A methionine on a strand of the target, a molybdopterin-binding protein from Actinomycetota, marks this site, where a hydrophobic patch lies between an open strand edge and a cluster of charged residues. The binder was a 91-residue minibinder. All structures and outcomes here are computed predictions, with no experiment behind them.

Target sequence: MPCFRIAEAARILGVSDDSLRRWAEAGKVELYRDDAGRKVVDGVELARVAREIVPAETALPMPRESARNHFPGIVVGVRRDPVMAQVEIQAGPHRVVSLLSAEAVDELGLEVGVAAIASVKATNVVVDLPEPWS

Starting binder: SETYRLTMIFRAEDGERYIIQAEAVIDERGRVTVVDGLLSRADRPGEPIDGRIVVVQFKAESLEDAVDMAVRLVRIFTGLPVRLLSVRLEQ

The two are predicted to dock like this:
């Protein structure tokens, strides 16, 4: 199971390091120590924190995006059939659902608790107008 | 290869309609790469569904295969039987 240092976990969740440390001190987040003695959170626990704690604790404002919409995230759900799949990712304040092939899920090793990069095209809520596509 | 705007409309068994708007890159052999796709409710195109941004991307062996894969994806997302209503390609 992947493990994340506090700073990396906080970046994935879109919260401050201090918030994550306070939650851990309050018993809301389980931490371990790695071989270097650093505090880490495992990916399954991080997925739980993303689903349960972050919404309850008021999310911080989204940092301004300077990279081309590549956000570290964590897989919080997977549903699939033999051919196609749905993977749900928390990437900072954004909840993203990716619909992709089952083969891609297998090749990338996607399961709950795995780190993944959500690539979301900047903006593009395109409201289609009444004219049809041609 | 050629790049198209791909629009597909679906109806789920509960009567709700969905739309996928994507780019389709079709190579010389007819293989299709669907990228930058977004699934939304058809009466609210481009908008998140229940607060979730739903993106679509996959590779298919043909346009027909791509349509079949898209129907499967909407069935997985909705948890309901889904049928295709229309497909449009625009260059």
């Amino acid at each position: 199971m992947p493990c994340f240092r506090i700073a990396e976990a906080a970046r994935i969740l879109g919260v401050s390091d201090d918030s994550l440390r306070r939650w851990a001190e309050a018993g809301k987040v389980e931490l371990y120590r790695d071989d270097a003695g650093r505090k880490v959170v495992d990916g399954v626990e991080l997925a739980r924190v993303a689903r349960e704690i972050v919404p309850a604790e008021t999310a911080l404002p989204m940092p301004r995006e300077s990279a081309r919409n590549h956000f570290p995230g964590i897989v919080v759900g997977v549903r699939r059939d033999p051919v196609m799949a749905q993977v749900e990712i928390q990437a900072g304040p954004h909840r993203v659902v990716s619909l992709l092939s089952a083969e891609a899920v297998d090749e990338l090793g996607l399961e709950v608790g795995v780190a993944a990069i959500a690539s979301v095209k900047a903006t593009n809520v395109v409201v289609d107008l009444p004219e049809p596509w041609s | 290869s050629e790049t198209y705007r791909l629009t597909m409309i679906f109806r789920a068994e509960d009567g709700e309609r969905y739309i996928i708007q994507a780019e389709a890159v079709i190579d010389e052999r007819g293989r299709v790469t669907v990228v930058d796709g977004l699934l939304s409710r058809a009466d609210r195109p481009g908008e998140p569904i229940d607060g979730r941004i739903v993106v679509v991307q996959f590779k298919a062996e043909s346009l027909e295969d791509a349509v079949d894969m898209a129907v499967r994806l909407v069935r997985i997302f909705t948890g309901l039987p889904v049928r295709l209503l229309s497909v449009r390609l625009e260059q």

At the start, binder I53, V55 and Q57 paired backbone to backbone with target R95, V97 and L99. Binder F58 and the helix residues M69, R72, L73 and I76 surrounded the methionine, target M84. Each step mutated the current lead, initially this design.

## Step 1: D36→Y and F58→W

When D36→Y and F58→W were modeled, the complex was destabilized. Binder loop residue D36 had formed a salt bridge with target K121, and F58, on strand 5, had rested against target M84. The variant could not be placed reliably, so contacts cannot explain the loss.

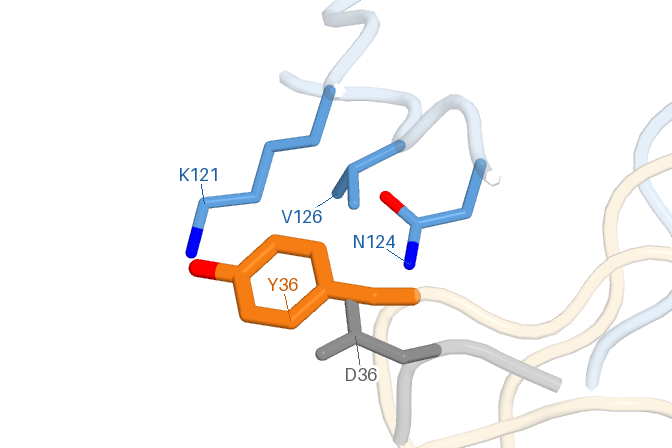
D36→Y near target K121, N124 and V126, with the old side chain gray, the new one orange and target residues blue. Here and below, any dashes link polar atoms that lie close in one sampled model; the description keeps to bonds found in a majority of the models.

## Step 2: V55→T and F77→R

The V55→T, F77→R variant was predicted to engage the target more strongly than the current lead did, and replaced it. On the binder helix, R77 kept the phenylalanine's packing against target V97 and L99, and traded a backbone hydrogen bond to target R79 for a hydrogen bond to Q86 and a salt bridge with E88. Arginine plausibly suits this border, its stem covering hydrophobic surface and its tip reaching polar partners.

Binder T55 kept the strand pairing, lost packing on target S98 and added a hydrogen bond to the V97 backbone. Elsewhere, binder D36 switched its salt bridge from target K121 to R68, and binder I53 lost its pairing with target R95. Either mutation could account for the gain.

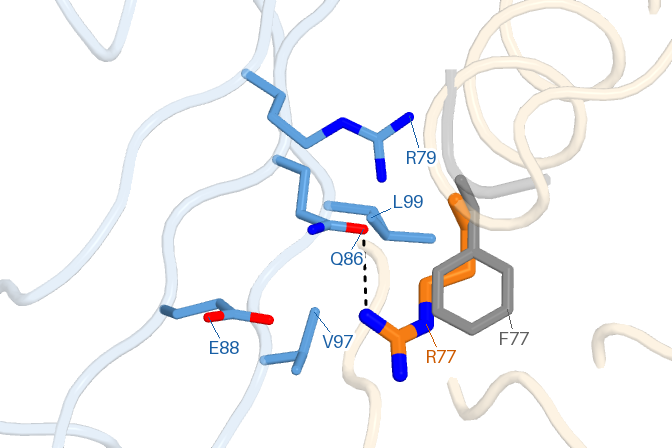
F77→R with target R79, Q86, E88, V97 and L99.

## Step 3: Q21→E and L73→A

When Q21→E and L73→A were introduced, predicted binding improved greatly, and both were carried forward. Binder position 21, on strand 2, had no lasting target contact in either form. On the helix, A73 still touched target L99 but no longer M84. Salt bridges appeared between binder R52 and target E88, and between binder R75 and target D81. The smaller side chain may have let the helix settle better, although an effect of E21 cannot be excluded.

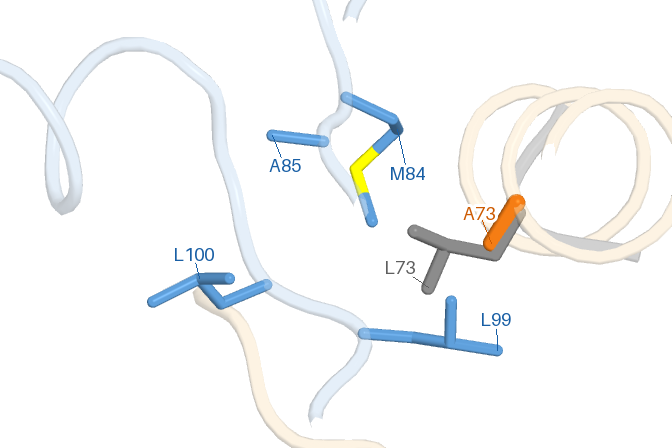
L73→A with target M84, A85, L99 and L100.

## Step 4: V54→L and R72→W

Judged against the current lead, the V54→L, R72→W variant's predicted hold was far looser. Binder strand residue V54 had lain against target V97 and L99, while R72 on the binder helix had bridged to target D81 and covered V83 and M84. No dependable arrangement emerged, so added bulk and lost charge remain only possible causes.

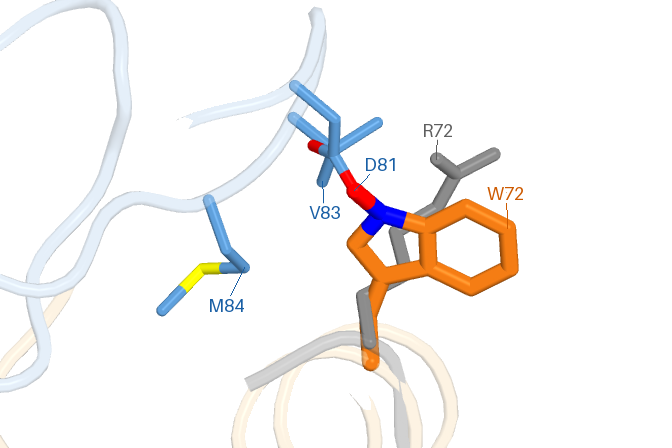
R72→W with target D81, V83 and M84.

## Step 5: R72→Y and R77→Q

With R72→Y and R77→Q, the binder was predicted to underperform the current lead by a wide margin. Binder Y72 still covered target V83 and M84, and binder Q77 still hydrogen-bonded to target Q86. However, their salt bridges to target D81 and E88 were gone, as was that of binder R75. Neutral contacts apparently did not make up for the charge.

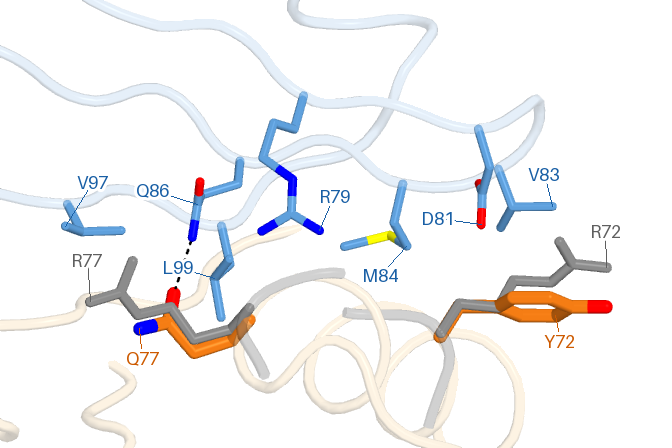
R77→Q and R72→Y with target D81, V83, M84, Q86 and L99.

## Step 6: D36→N and R72→A

Modeling D36→N with R72→A destabilized the complex. Binder N36 reduced the salt bridge with target R68 to a hydrogen bond and lost the backbone bond to target N124. Binder A72 touched only target M84, giving up D81 and V83. Each mutation removed a charge pair, and either could have mattered.

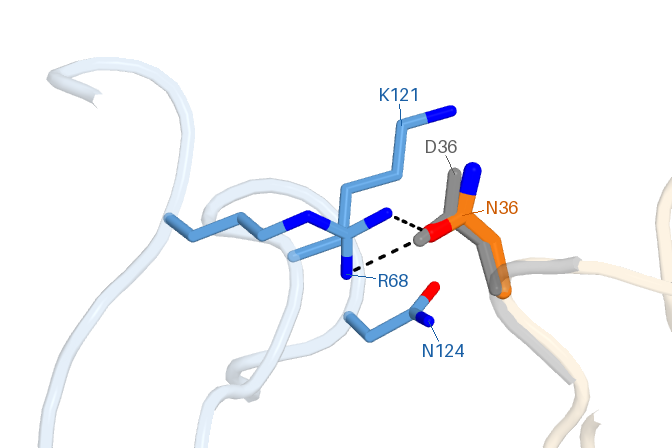
D36→N with target R68, K121 and N124.

## Step 7: A73→L and I76→H

The A73→L, I76→H variant was predicted to engage the target far less strongly than the current lead did. Binder I76 had nestled against target R79, R80, D81 and M84, where a polar ring may fit poorly. The variant had no trustworthy bound structure to check this against, and the restored leucine could share the blame.

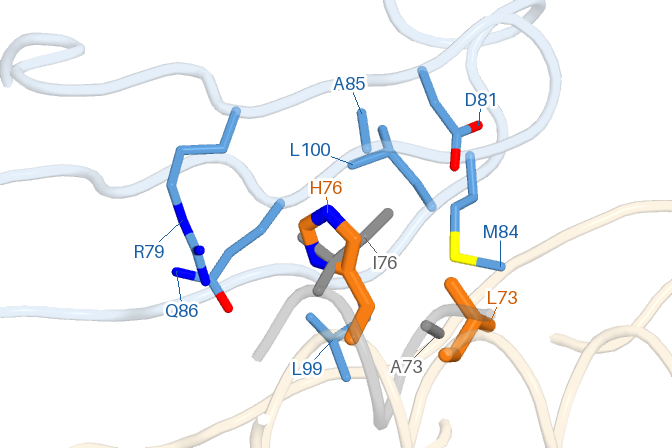
I76→H and A73→L with target R79, D81, M84 and L99.

## Step 8: D36→Y and F58→V

Introducing D36→Y and F58→V greatly weakened predicted binding. Binder Y36 leaned on target K121 and N124 without the salt bridge to R68, while binder V58 still reached target M84. Binder Q57 lost hydrogen bonds to target S98 and L99, and binder R75 lost its bridge to target D81, suggesting a disturbance beyond the mutated positions.

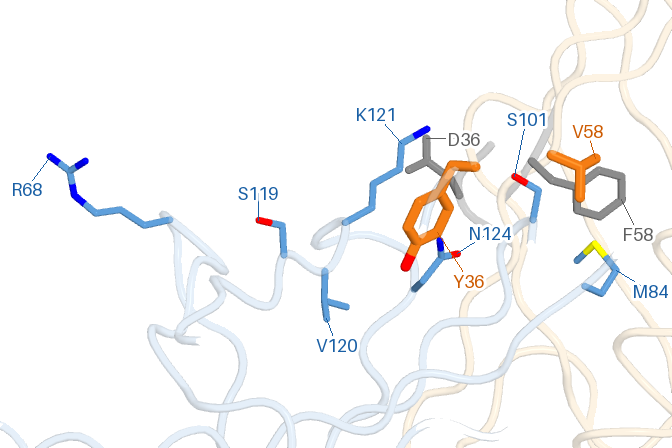
D36→Y and F58→V with target R68, M84, K121 and N124.

## Step 9: G51→S and V54→I

The G51→S, V54→I variant's modeled hold was neither firmer nor looser than that of the current lead, which was retained. Binder loop position 51 only grazed target R95 in either form, and binder I54 met target V97 and L99 as valine had. Isoleucine shares valine's strand-friendly beta branching, which may explain the tolerance.

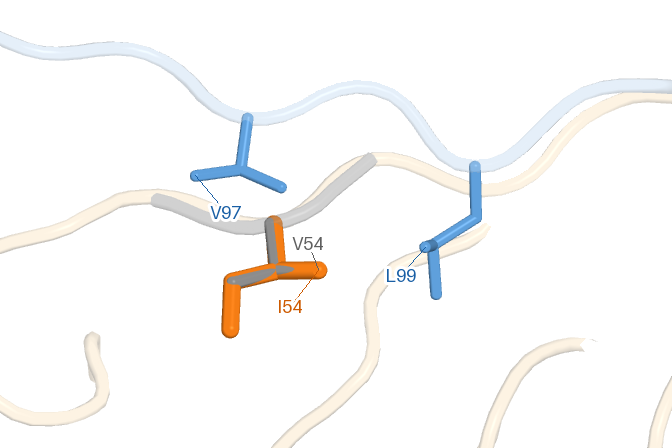
V54→I with target V97 and L99.

## Step 10: I53→F and M69→T

With I53→F and M69→T, the binder fell far below the current lead in the predictions. Binder F53 kept its backbone pairing with target V97 and extended its packing from V120 to V125. On the binder helix, T69 kept target M84 but lost V83. Threonine's shorter reach and poorer fit to helices might be responsible, but these modest contact changes hardly explain so large a drop.

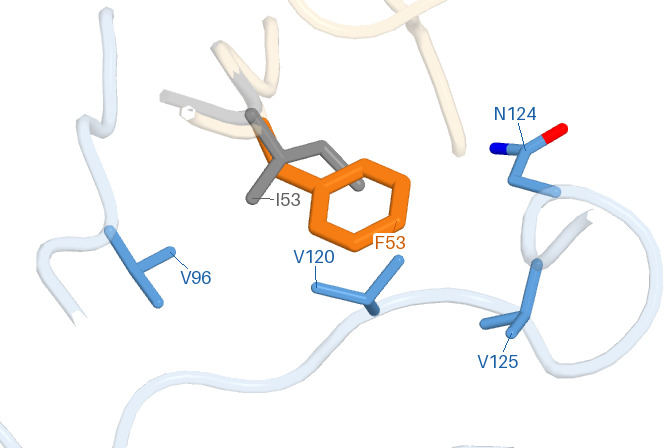
I53→F with target V96, V120, N124 and V125.

## Step 11: G51→P and F58→I

When G51→P and F58→I were modeled, the complex was strongly destabilized. Binder P51 stayed at the fringe of target R95, and binder I58 only brushed target M84, where the ring had packed. Binder Q57, R75 and R77 lost polar links to target L99, D81 and Q86, respectively. A stiffened loop or poorer packing could have shifted the binder.

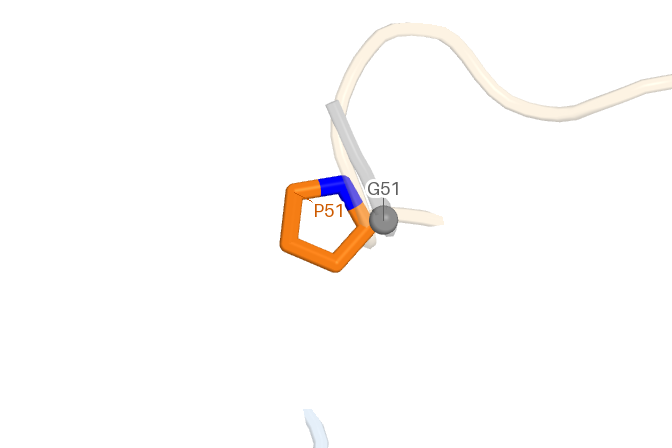
G51→P, with no target residue near enough to be drawn.

## Step 12: L38→T and T55→I

The L38→T, T55→I variant was predicted to engage the target less strongly than the current lead did. Binder position 38, on strand 4, stayed against target N124. Binder I55 preserved the strand pairing but exchanged threonine's extra hydrogen bond to target V97 for packing on S98, much like the original valine. Binder Q57 also lost hydrogen bonds, and R77 its salt bridge. This fits a useful role for the T55 hydroxyl without isolating it.

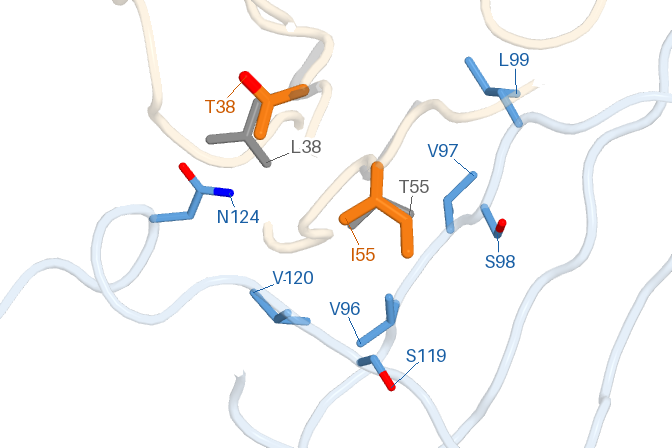
T55→I and L38→T with target V97, S98, L99 and N124.

## Step 13: L38→A and F58→L

When L38→A and F58→L were introduced, computed binding weakened. Binder A38 scarcely reached target N124, and binder L58 lost steady contact with target M84. The salt bridge from binder R77 to target E88 also disappeared. Both side chains had shrunk, probably leaving the interface less well filled.

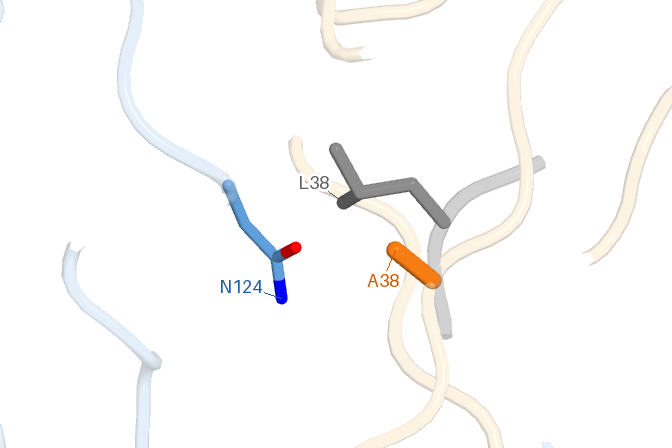
L38→A with target N124.

## Step 14: L38→H and R52→H

Against the current lead, the L38→H, R52→H variant's predicted hold was looser. Binder H38 made only glancing contact with target N124. In the binder loop, H52 kept its packing on target R95 and V97 but lost the salt bridge with E88. It also removed a positive charge close to target R95, a relief that seemingly did not offset the losses.

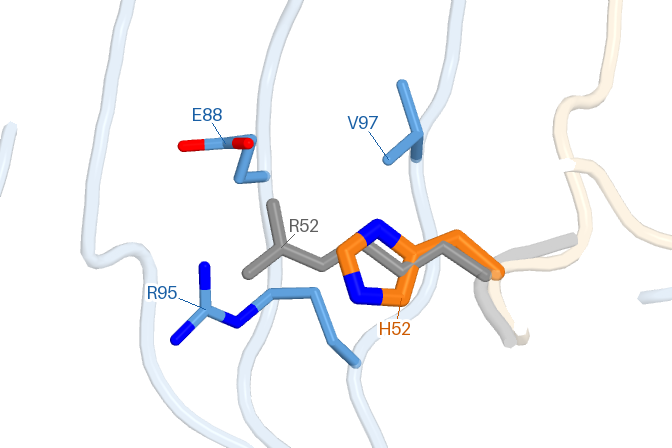
R52→H with target E88, R95 and V97.

## Step 15: R72→N and R77→E

With R72→N and R77→E, the binder was predicted to underperform the current lead severely. Binder N72 retained only target M84, and binder E77 kept target Q86 and L99 but lost V97. Neither position kept its salt bridge, and an acid now stood where arginine had paired with target E88. As in step 5, this suggested that the helix needs positive charge here.

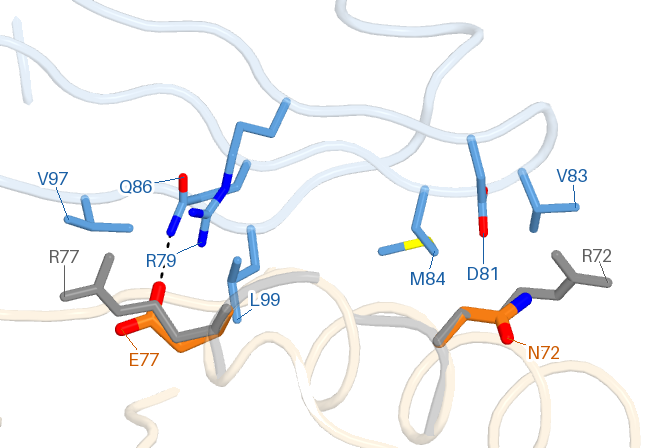
R77→E and R72→N with target D81, M84, Q86, V97 and L99.

## Step 16: D36→S and L38→H

Modeling D36→S with L38→H gave a less stable complex. Binder S36 gained a hydrogen bond to target K121 but lost the salt bridge with R68, while binder H38 sat against target N124 as leucine had. The missing charge is a plausible cause, though H38 also appeared in the weaker variant of step 14.

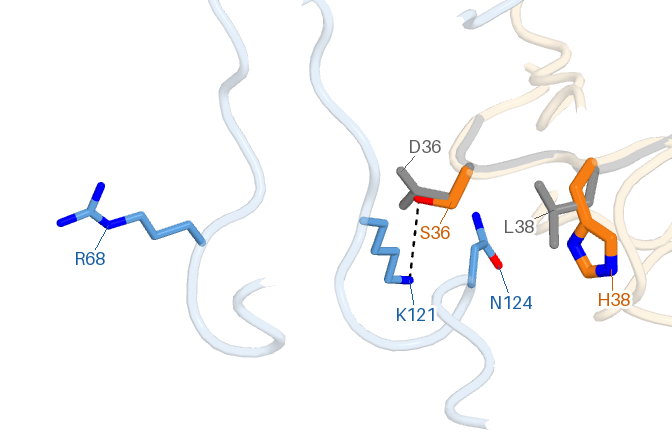
D36→S and L38→H with target R68, K121 and N124.

## Step 17: R72→Q and I76→M

The R72→Q, I76→M variant was predicted to engage the target far less strongly than the current lead did. Binder Q72 held target D81 by a hydrogen bond in place of a salt bridge, and binder M76 spread onto target A85 and Q86. Binder R52 and R75 lost their salt bridges too, and binder R5 approached the like-charged target K121. Wider packing apparently could not offset poorer charge pairing.

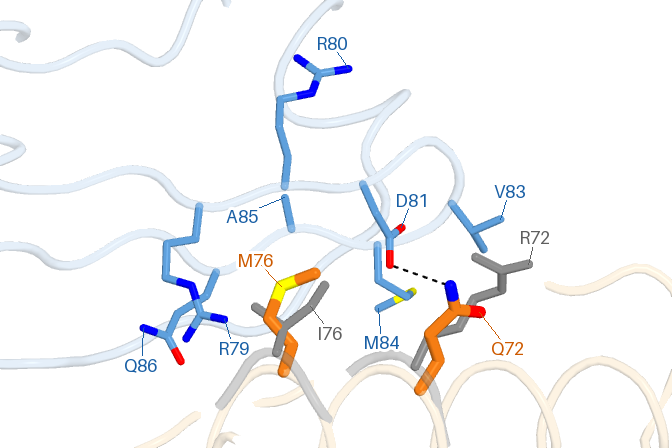
I76→M and R72→Q with target R79, D81, M84, A85 and Q86.

## The final design

The best design was the lead from step 3, carrying Q21→E, V55→T, L73→A and F77→R. It was predicted to bind far better than the start, with a confidently modeled interface.

Final binder: SETYRLTMIFRAEDGERYIIEAEAVIDERGRVTVVDGLLSRADRPGEPIDGRIVTVQFKAESLEDAVDMAVRAVRIRTGLPVRLLSVRLEQ

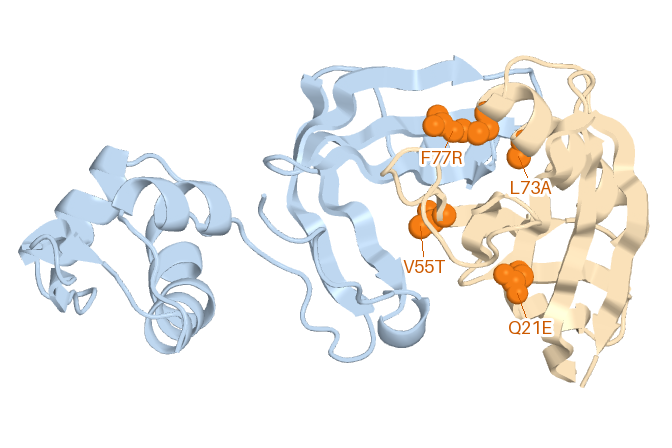
The final complex, with the target pale blue, the binder pale orange and side chains that differ from the start as orange spheres.

## What this target wants

Because mutations came in pairs, preferences at single positions are inferences. The predictions favored a binder strand paired with target V97 and L99, with valine or isoleucine at binder position 54 and added hydrogen bonds from binder T55 and Q57. Around target M84 they favored the hydrophobic binder residues F58, M69 and I76, with a small A73 over target L99. Binder L38 supplied packing against target N124.

Around that core, the predictions favored complementary charge: binder R72 and R75 facing target D81, binder R52 and R77 facing target E88, and binder D36 facing target R68. Every variant that replaced binder D36, R52, R72 or R77 fared worse, even when a hydrogen bond remained. The models therefore argue against neutralizing or reversing those charges, substituting binder F58 or I76, making binder L38 smaller or polar, and accepting extra packing at the cost of a salt bridge.